Target, an XRE family transcriptional regulator from Clostridium: MERWQQEAREATIEGFKQNRKLNGMTQTELGRKAGISQPNITRFESGSYNPSLDFMVKIAAAMGKRVQITLVDE

Starting binder, an antibody Fv with each chain numbered sequentially: VH: EVQLLESGGGLVQPGGSLRLSCAASGFDLDDYGMTWVRQAPGKGLEWVSSITSLGGLTYYADSVKGRFTISRDNSKNTLYLQMNSLRAEDTAVYYCAKIGWYGFNPSGLDLWGRGTLVTVSS VL: DIQMTQSPSSLSASVGDRVTITCRASQSIRNKLNWYQQKPGKAPKLLIYAASNLQSGVPSRFSGSGSGTDFTLTISSLQPEDFATYYCQQSYRYPWTFGQGTKLEIK

The site is mostly helical, running from target R3 to K21 and taking in E45 and S46, with loop residues G47 and V72 to E74. Heavy-chain CDR-H1 meets target K17, Q18 and K21, CDR-H2 lies around E10, and CDR-H3 covers E14 to F16 and Q18.

None of these antibodies has been made or tested; all structures and outcomes are computed. Each mutant is compared with the template, the best design so far.

## Mutant 1

Problem: Should heavy-chain S53M, W101V and G103T together bind worse than the template?

Solution: No, they are predicted to bind better. Heavy-chain S53 and W101 give up hydrogen bonds to target E14. The longer M53 rests against target I13, E14 and K17, while V101 keeps only E14 and T103 has no steady contact. Heavy-chain F104 also reaches target T12. Nonpolar packing may outweigh the lost bonds, though no single change can be credited. This becomes the template.

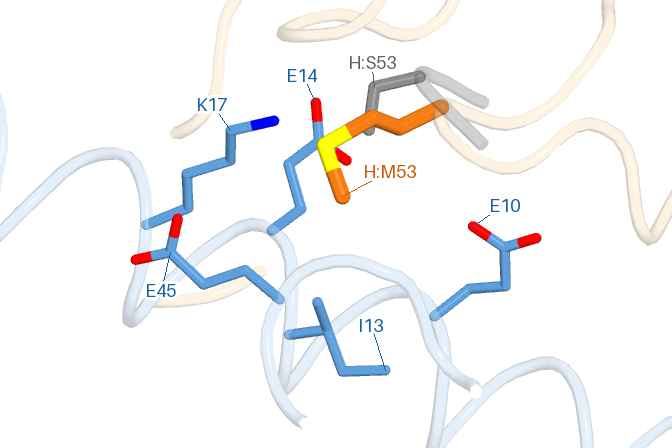
Heavy-chain S53M near target I13, E14 and K17, with the old side chain gray, the new one orange and the target blue. Here and below, any dashes link polar atoms that lie close in one sampled model; the text counts only contacts that most of the models share.

## Mutant 2

Problem: How do heavy-chain D30K and L54V affect predicted binding?

Solution: Negatively, by a wide margin. In the template, the D30 backbone bonds to target K17, and L54 lies against target E10, I13 and S46. The mutant has no reliable pose. Lysine may repel K17, or valine may be too short. Both changes are dropped.

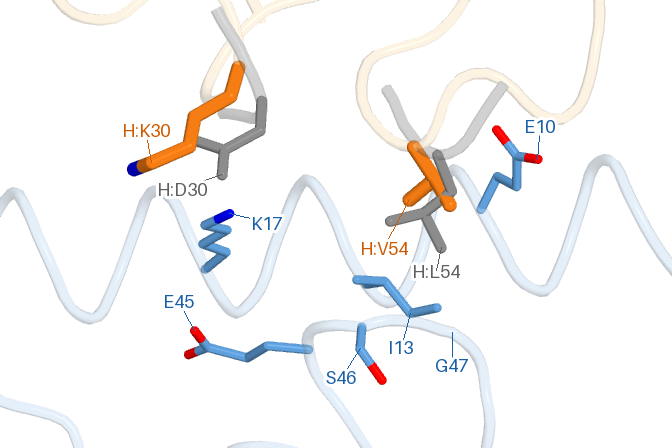
Heavy-chain L54V and D30K near target E10, I13, K17 and S46.

## Mutant 3

Problem: Does heavy-chain Y32H improve the modelled fit?

Solution: No, predicted binding is about the same. Tyrosine only grazes target E14, Q18 and K21, and histidine grazes only E14, so little seems at stake here. Heavy-chain D31 loses its backbone bond to target Q18. The template stays.

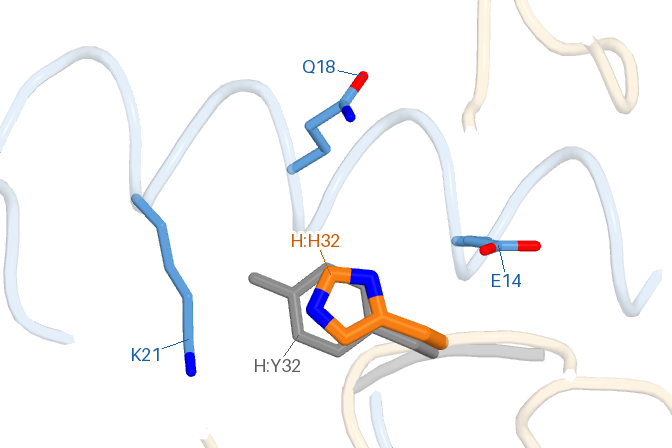
Heavy-chain Y32H beside target E14, Q18 and K21.

## Mutant 4

Problem: Is heavy-chain Y59H worth making for tighter predicted binding?

Solution: No, it is expected to bind worse. Position 59 trades a hydrogen bond to target E7 for one to R3. Light-chain R93 gains a bond to the target D73 backbone, while heavy-chain L54 leaves target I13. A mostly neutral histidine may offer arginine too little in exchange. We keep tyrosine.

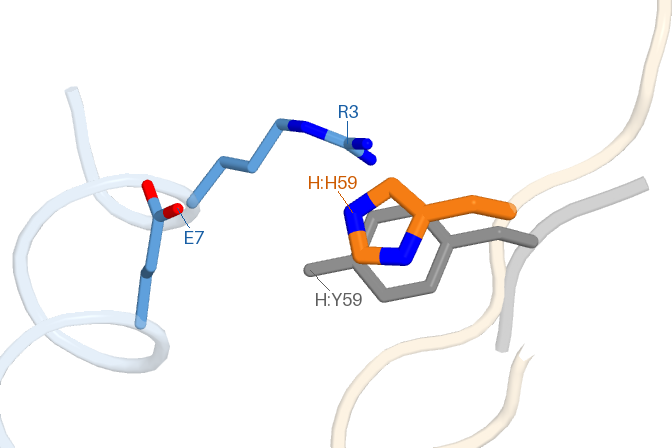
Heavy-chain Y59H with target R3 and E7.

## Mutant 5

Problem: Do heavy-chain L54N and F104E with light-chain Y92F make a stronger predicted partner?

Solution: No, a much weaker one, whose position is uncertain. Heavy-chain L54 covers target E10, I13 and S46 in the template, and F104 covers T12, G15 and F16; light-chain Y92 only brushes target D73. Making two nonpolar contacts polar is the likely cost. None is kept.

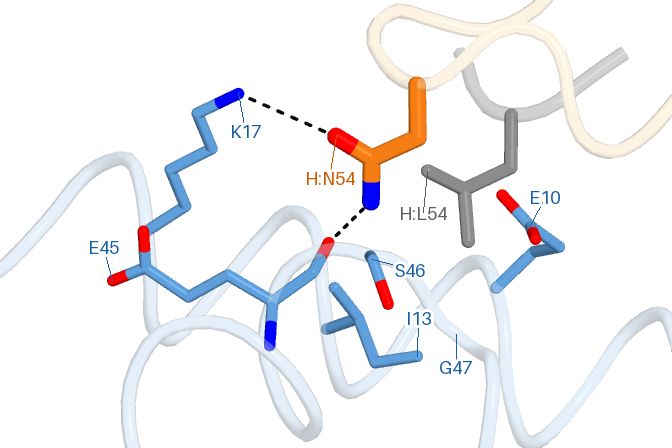
Heavy-chain L54N near target E10, I13 and S46.

## Mutant 6

Problem: Should heavy-chain G56S with Y59D bind worse than the template?

Solution: No, the prediction is better binding. S56 keeps the backbone bond to target E10 and adds one through its hydroxyl. D59 exchanges the bond to target E7 for a salt bridge with R3. The heavy-chain M53 backbone also engages E10, though L54 leaves target I13. Both changes suit the local charges, and either could explain the gain. This is the new template.

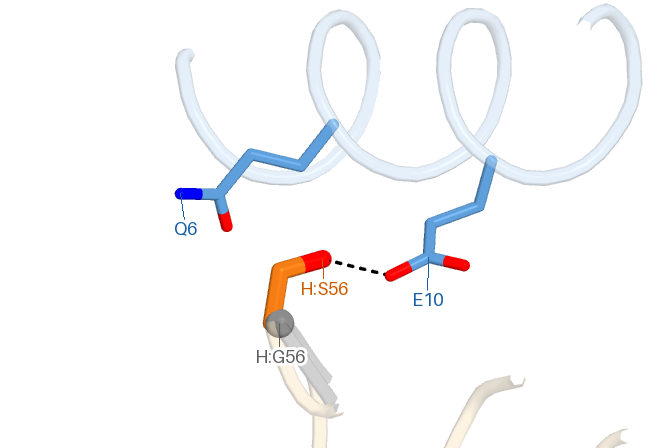
Heavy-chain G56S beside target Q6 and E10.

## Mutant 7

Problem: What is the predicted effect of heavy-chain S56D with light-chain Y92F?

Solution: Strongly negative, with no dependable pose. Light-chain Y92 has no lasting target contact, whereas heavy-chain S56 donates hydrogen bonds to target E10. Aspartate would replace a donor with a like charge, making it the likelier cause. The template stands.

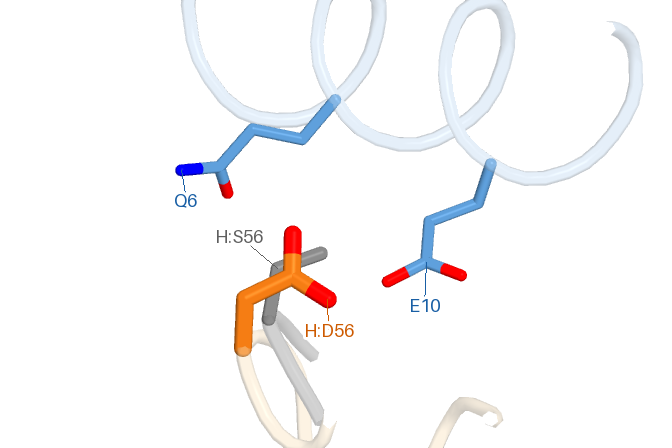
Heavy-chain S56D laid onto the template's pose, near target Q6 and E10.

## Mutant 8

Problem: Does heavy-chain D31P improve modelled complementarity?

Solution: No, predicted binding worsens sharply, and the pose becomes unreliable. D31 forms salt bridges with target K17 and K21 and a backbone bond to Q18. Proline removes the charge and may distort the loop. Aspartate stays.

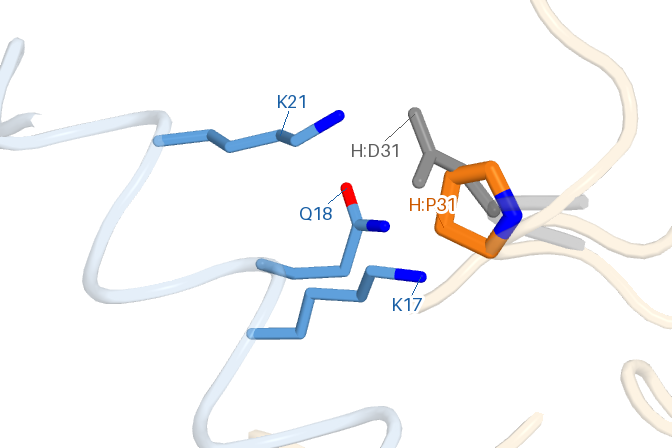
Heavy-chain D31P laid onto the template's pose, near target K17, Q18 and K21.

## Mutant 9

Problem: Is light-chain Y92L worth synthesizing for better predicted affinity?

Solution: Probably not; computed binding is about unchanged. Neither residue holds a contact with the target, which may explain the tolerance. Light-chain R30 newly touches target V72, without evident benefit. The change is set aside.

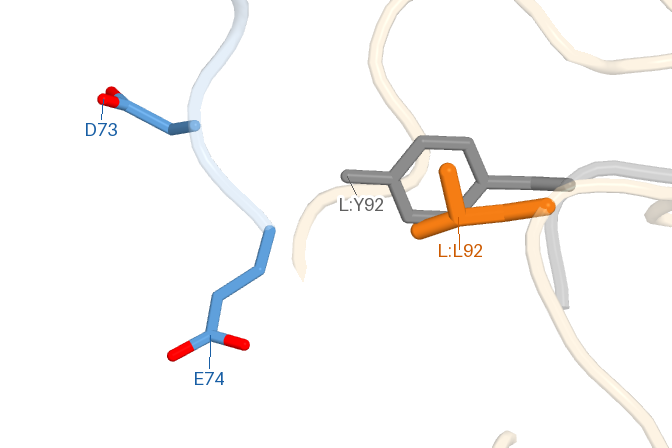
Light-chain Y92L with target D73 and E74.

## Mutant 10

Problem: Do heavy-chain L54H and L57H give the target a stronger predicted partner?

Solution: No, a far weaker one, which cannot be placed confidently. In the template, L54 rests on target E10 and S46, and L57 on R3, Q6 and E7. Leucine can pack along the carbon stems of polar residues, where flat, polar histidines may fit poorly. Both leucines remain.

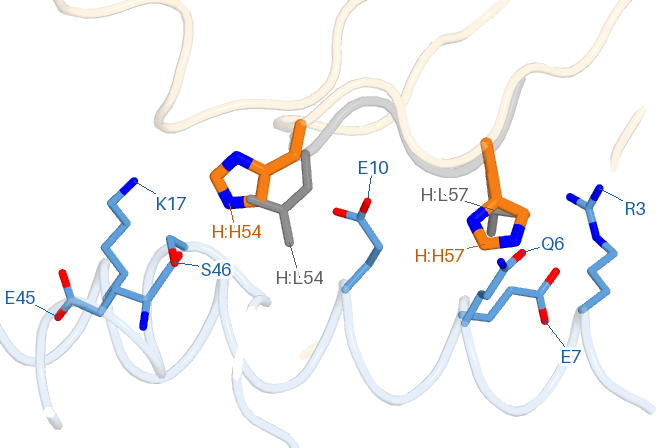
Heavy-chain L54H and L57H laid onto the template's pose, near target R3, Q6, E7, E10 and S46.

## Mutant 11

Problem: Should heavy-chain L54N with D59T bind worse than the template?

Solution: Yes, far worse in the prediction, with no trustworthy pose. Asparagine replaces the nonpolar surface against target E10 and S46, and uncharged threonine cannot form the salt bridge to target R3. Either loss could matter, and we discard both changes.

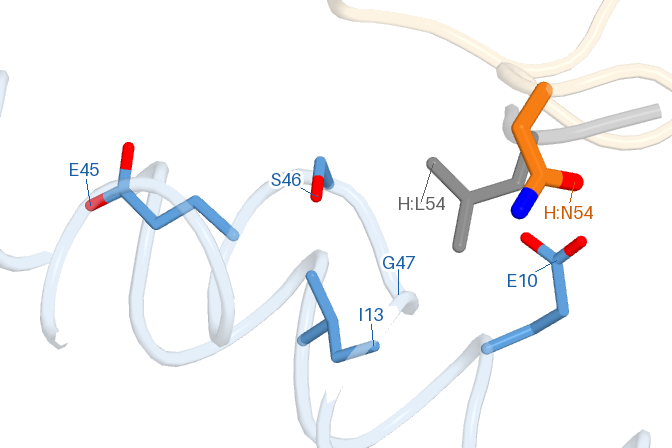
Heavy-chain L54N laid onto the template's pose, near target E10 and S46.

## Mutant 12

Problem: What does heavy-chain D31Y do to predicted binding?

Solution: Harm. Tyrosine preserves the packing on target K17 and K21 and the backbone bond to Q18, and adds a hydrogen bond to R20. Heavy-chain Y32 and light-chain R30 and R93 gain contacts too. Yet the salt bridges are gone, suggesting that charge matters more here than extra contact. D31 is retained.

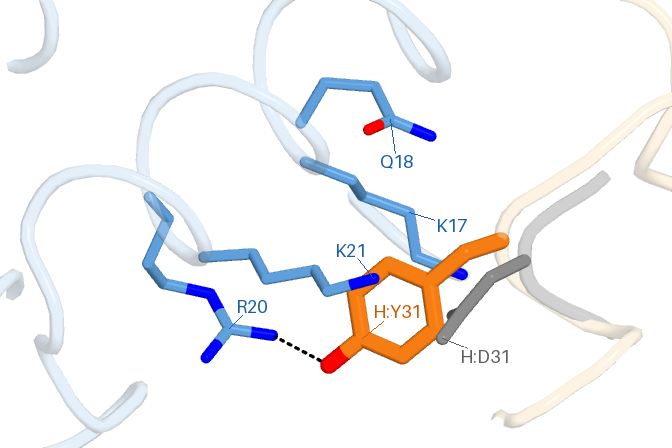
Heavy-chain D31Y among target K17, Q18, R20 and K21.

## Mutant 13

Problem: Does heavy-chain L57P improve the modelled interface?

Solution: No, predicted binding falls steeply, leaving the pose in doubt. Leucine lies across target R3, Q6 and E7. Proline has less reach and may bend the loop that holds target E10. The template is unchanged.

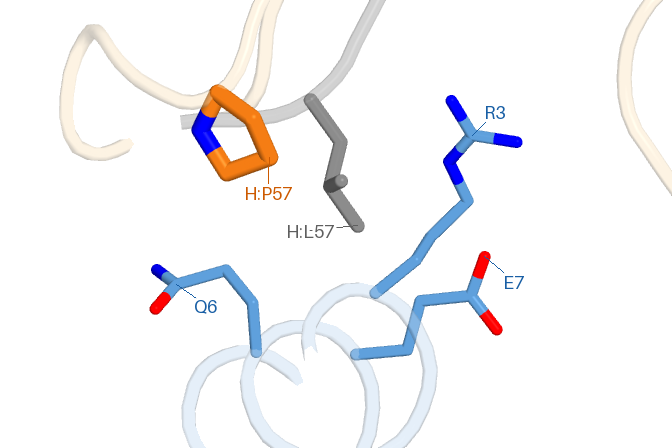
Heavy-chain L57P near target R3, Q6 and E7.

## Mutant 14

Problem: Are heavy-chain L54I and S56N worth making for tighter predicted binding?

Solution: No, the mutant is expected to bind much worse and has no convincing pose. Both original residues hydrogen-bond to target E10, and L54 also touches S46. Isoleucine branches nearer the backbone and asparagine outsizes serine, so either might crowd this turn. Neither goes forward.

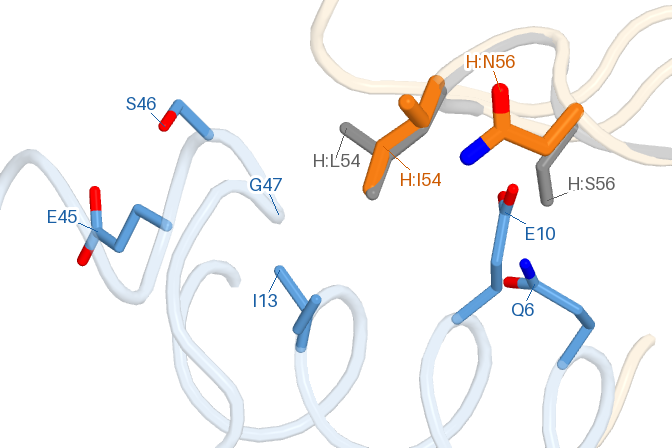
Heavy-chain L54I and S56N around target Q6, E10 and S46.

## Mutant 15

Problem: Do heavy-chain D31Y and G55F make a stronger predicted partner?

Solution: No, a much weaker one, with an unresolved pose. Tyrosine again removes the charge facing target K17 and K21, but alone that cost less. G55F therefore probably adds to the damage, putting a large ring where glycine just skims target E10. We keep the template.

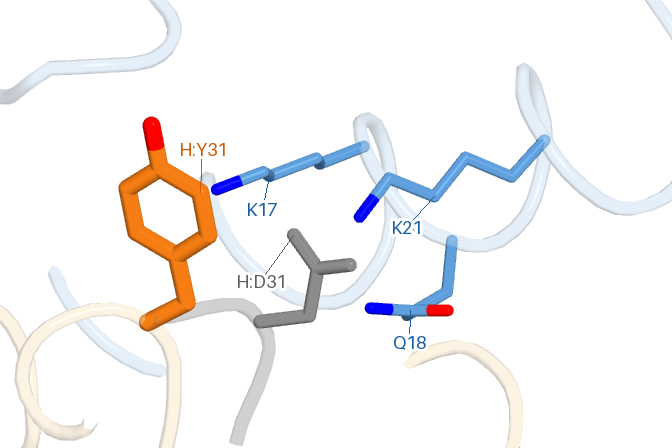
Heavy-chain D31Y near target K17, Q18 and K21.

## Mutant 16

Problem: Should heavy-chain M53R bind worse than the template?

Solution: Yes, the prediction is much worse, and no firm pose emerges. Methionine lies against target I13 and E14, its backbone bonded to E10. Despite these glutamates, arginine may be ill suited beside nonpolar I13 and the nearby positive K17. Methionine stays.

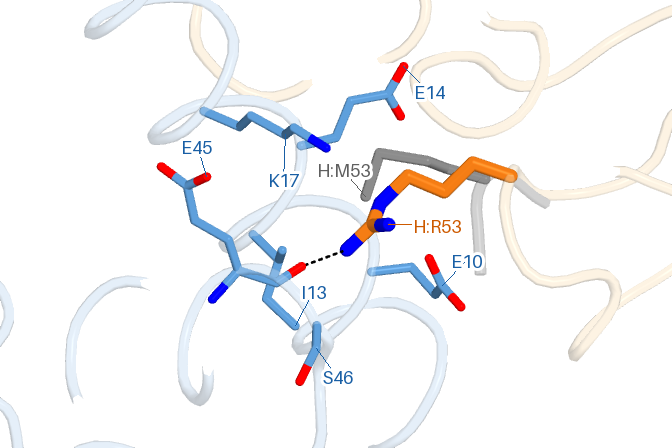
Heavy-chain M53R near target E10, I13, E14 and K17.

## Mutant 17

Problem: What is the predicted effect of heavy-chain Y32H on the present template?

Solution: Positive. Tyrosine here packs against target Q18, whereas histidine only brushes E14. Heavy-chain V101 now reaches Q18, light-chain R93 bonds to the target E74 backbone, and heavy-chain D31 again loses its Q18 bond. The same change was neutral before G56S and Y59D, and the contacts do not clearly explain the difference. This becomes the template.

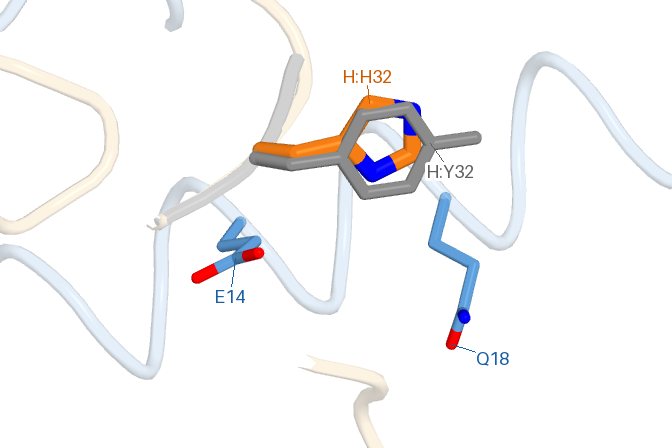
Heavy-chain Y32H beside target E14 and Q18.

## Mutant 18

Problem: Does heavy-chain G55I improve the modelled fit?

Solution: No, predicted binding is far worse, without a credible pose. Glycine makes only glancing contact with target E10, but sits between residues that bond to it. As with phenylalanine, bulk may disrupt a turn that needs glycine's flexibility. G55 remains.

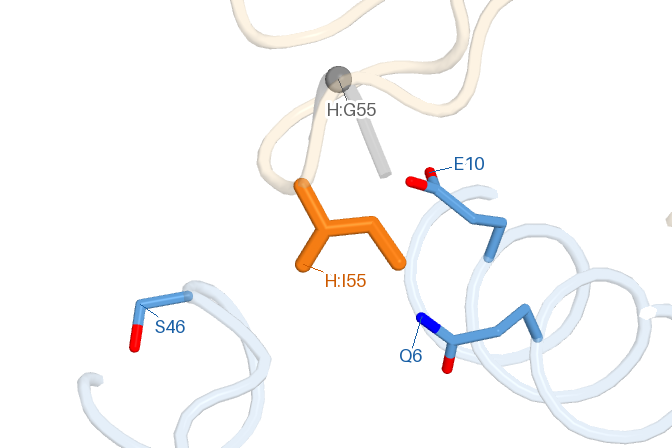
Heavy-chain G55I laid onto the template's pose, near target Q6, E10 and S46.

## What the target wants

The best design is mutant 17: VH: EVQLLESGGGLVQPGGSLRLSCAASGFDLDDHGMTWVRQAPGKGLEWVSSITMLGSLTDYADSVKGRFTISRDNSKNTLYLQMNSLRAEDTAVYYCAKIGVYTFNPSGLDLWGRGTLVTVSS VL: DIQMTQSPSSLSASVGDRVTITCRASQSIRNKLNWYQQKPGKAPKLLIYAASNLQSGVPSRFSGSGSGTDFTLTISSLQPEDFATYYCQQSYRYPWTFGQGTKLEIK

It carries heavy-chain Y32H, S53M, G56S, Y59D, W101V and G103T. It is predicted to bind far better than the starting antibody, with moderate confidence in its interface.

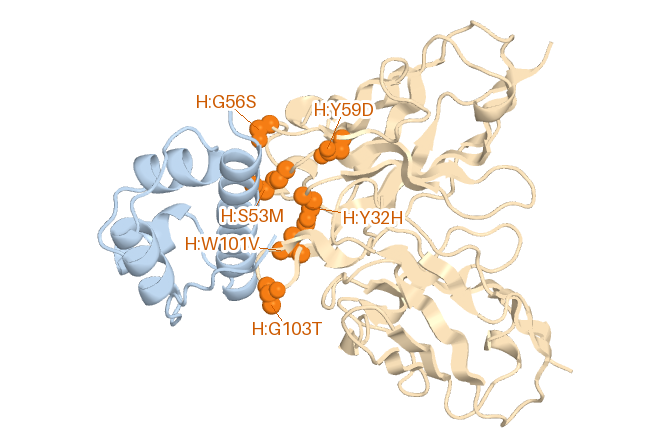
The final complex, with the target pale blue, the binder pale orange and the side chains changed from the start as orange spheres.

The predictions favor surrounding target E10 with hydrogen-bond donors: heavy-chain T52, S56 and the backbone of positions 53, 54 and 56. They favor acids opposite the target's positive charges, with heavy-chain D31 facing K17 and K21, and D59 facing R3.

Nonpolar heavy-chain residues supply the packing: M53 on target I13 and E14, L54 on E10 and S46, L57 on Q6 and E7, V101 on E14 and Q18, and F104 on T12, G15 and F16. Histidine at heavy-chain 32 helps in only one background, and the light chain makes little contact.

In the heavy chain, the predictions argue against bulk at 55, proline at 31 or 57, arginine at 53 and losing the charge at 31. An acid at 56 and any replacement of L54 also look risky, although these were tried only alongside other changes.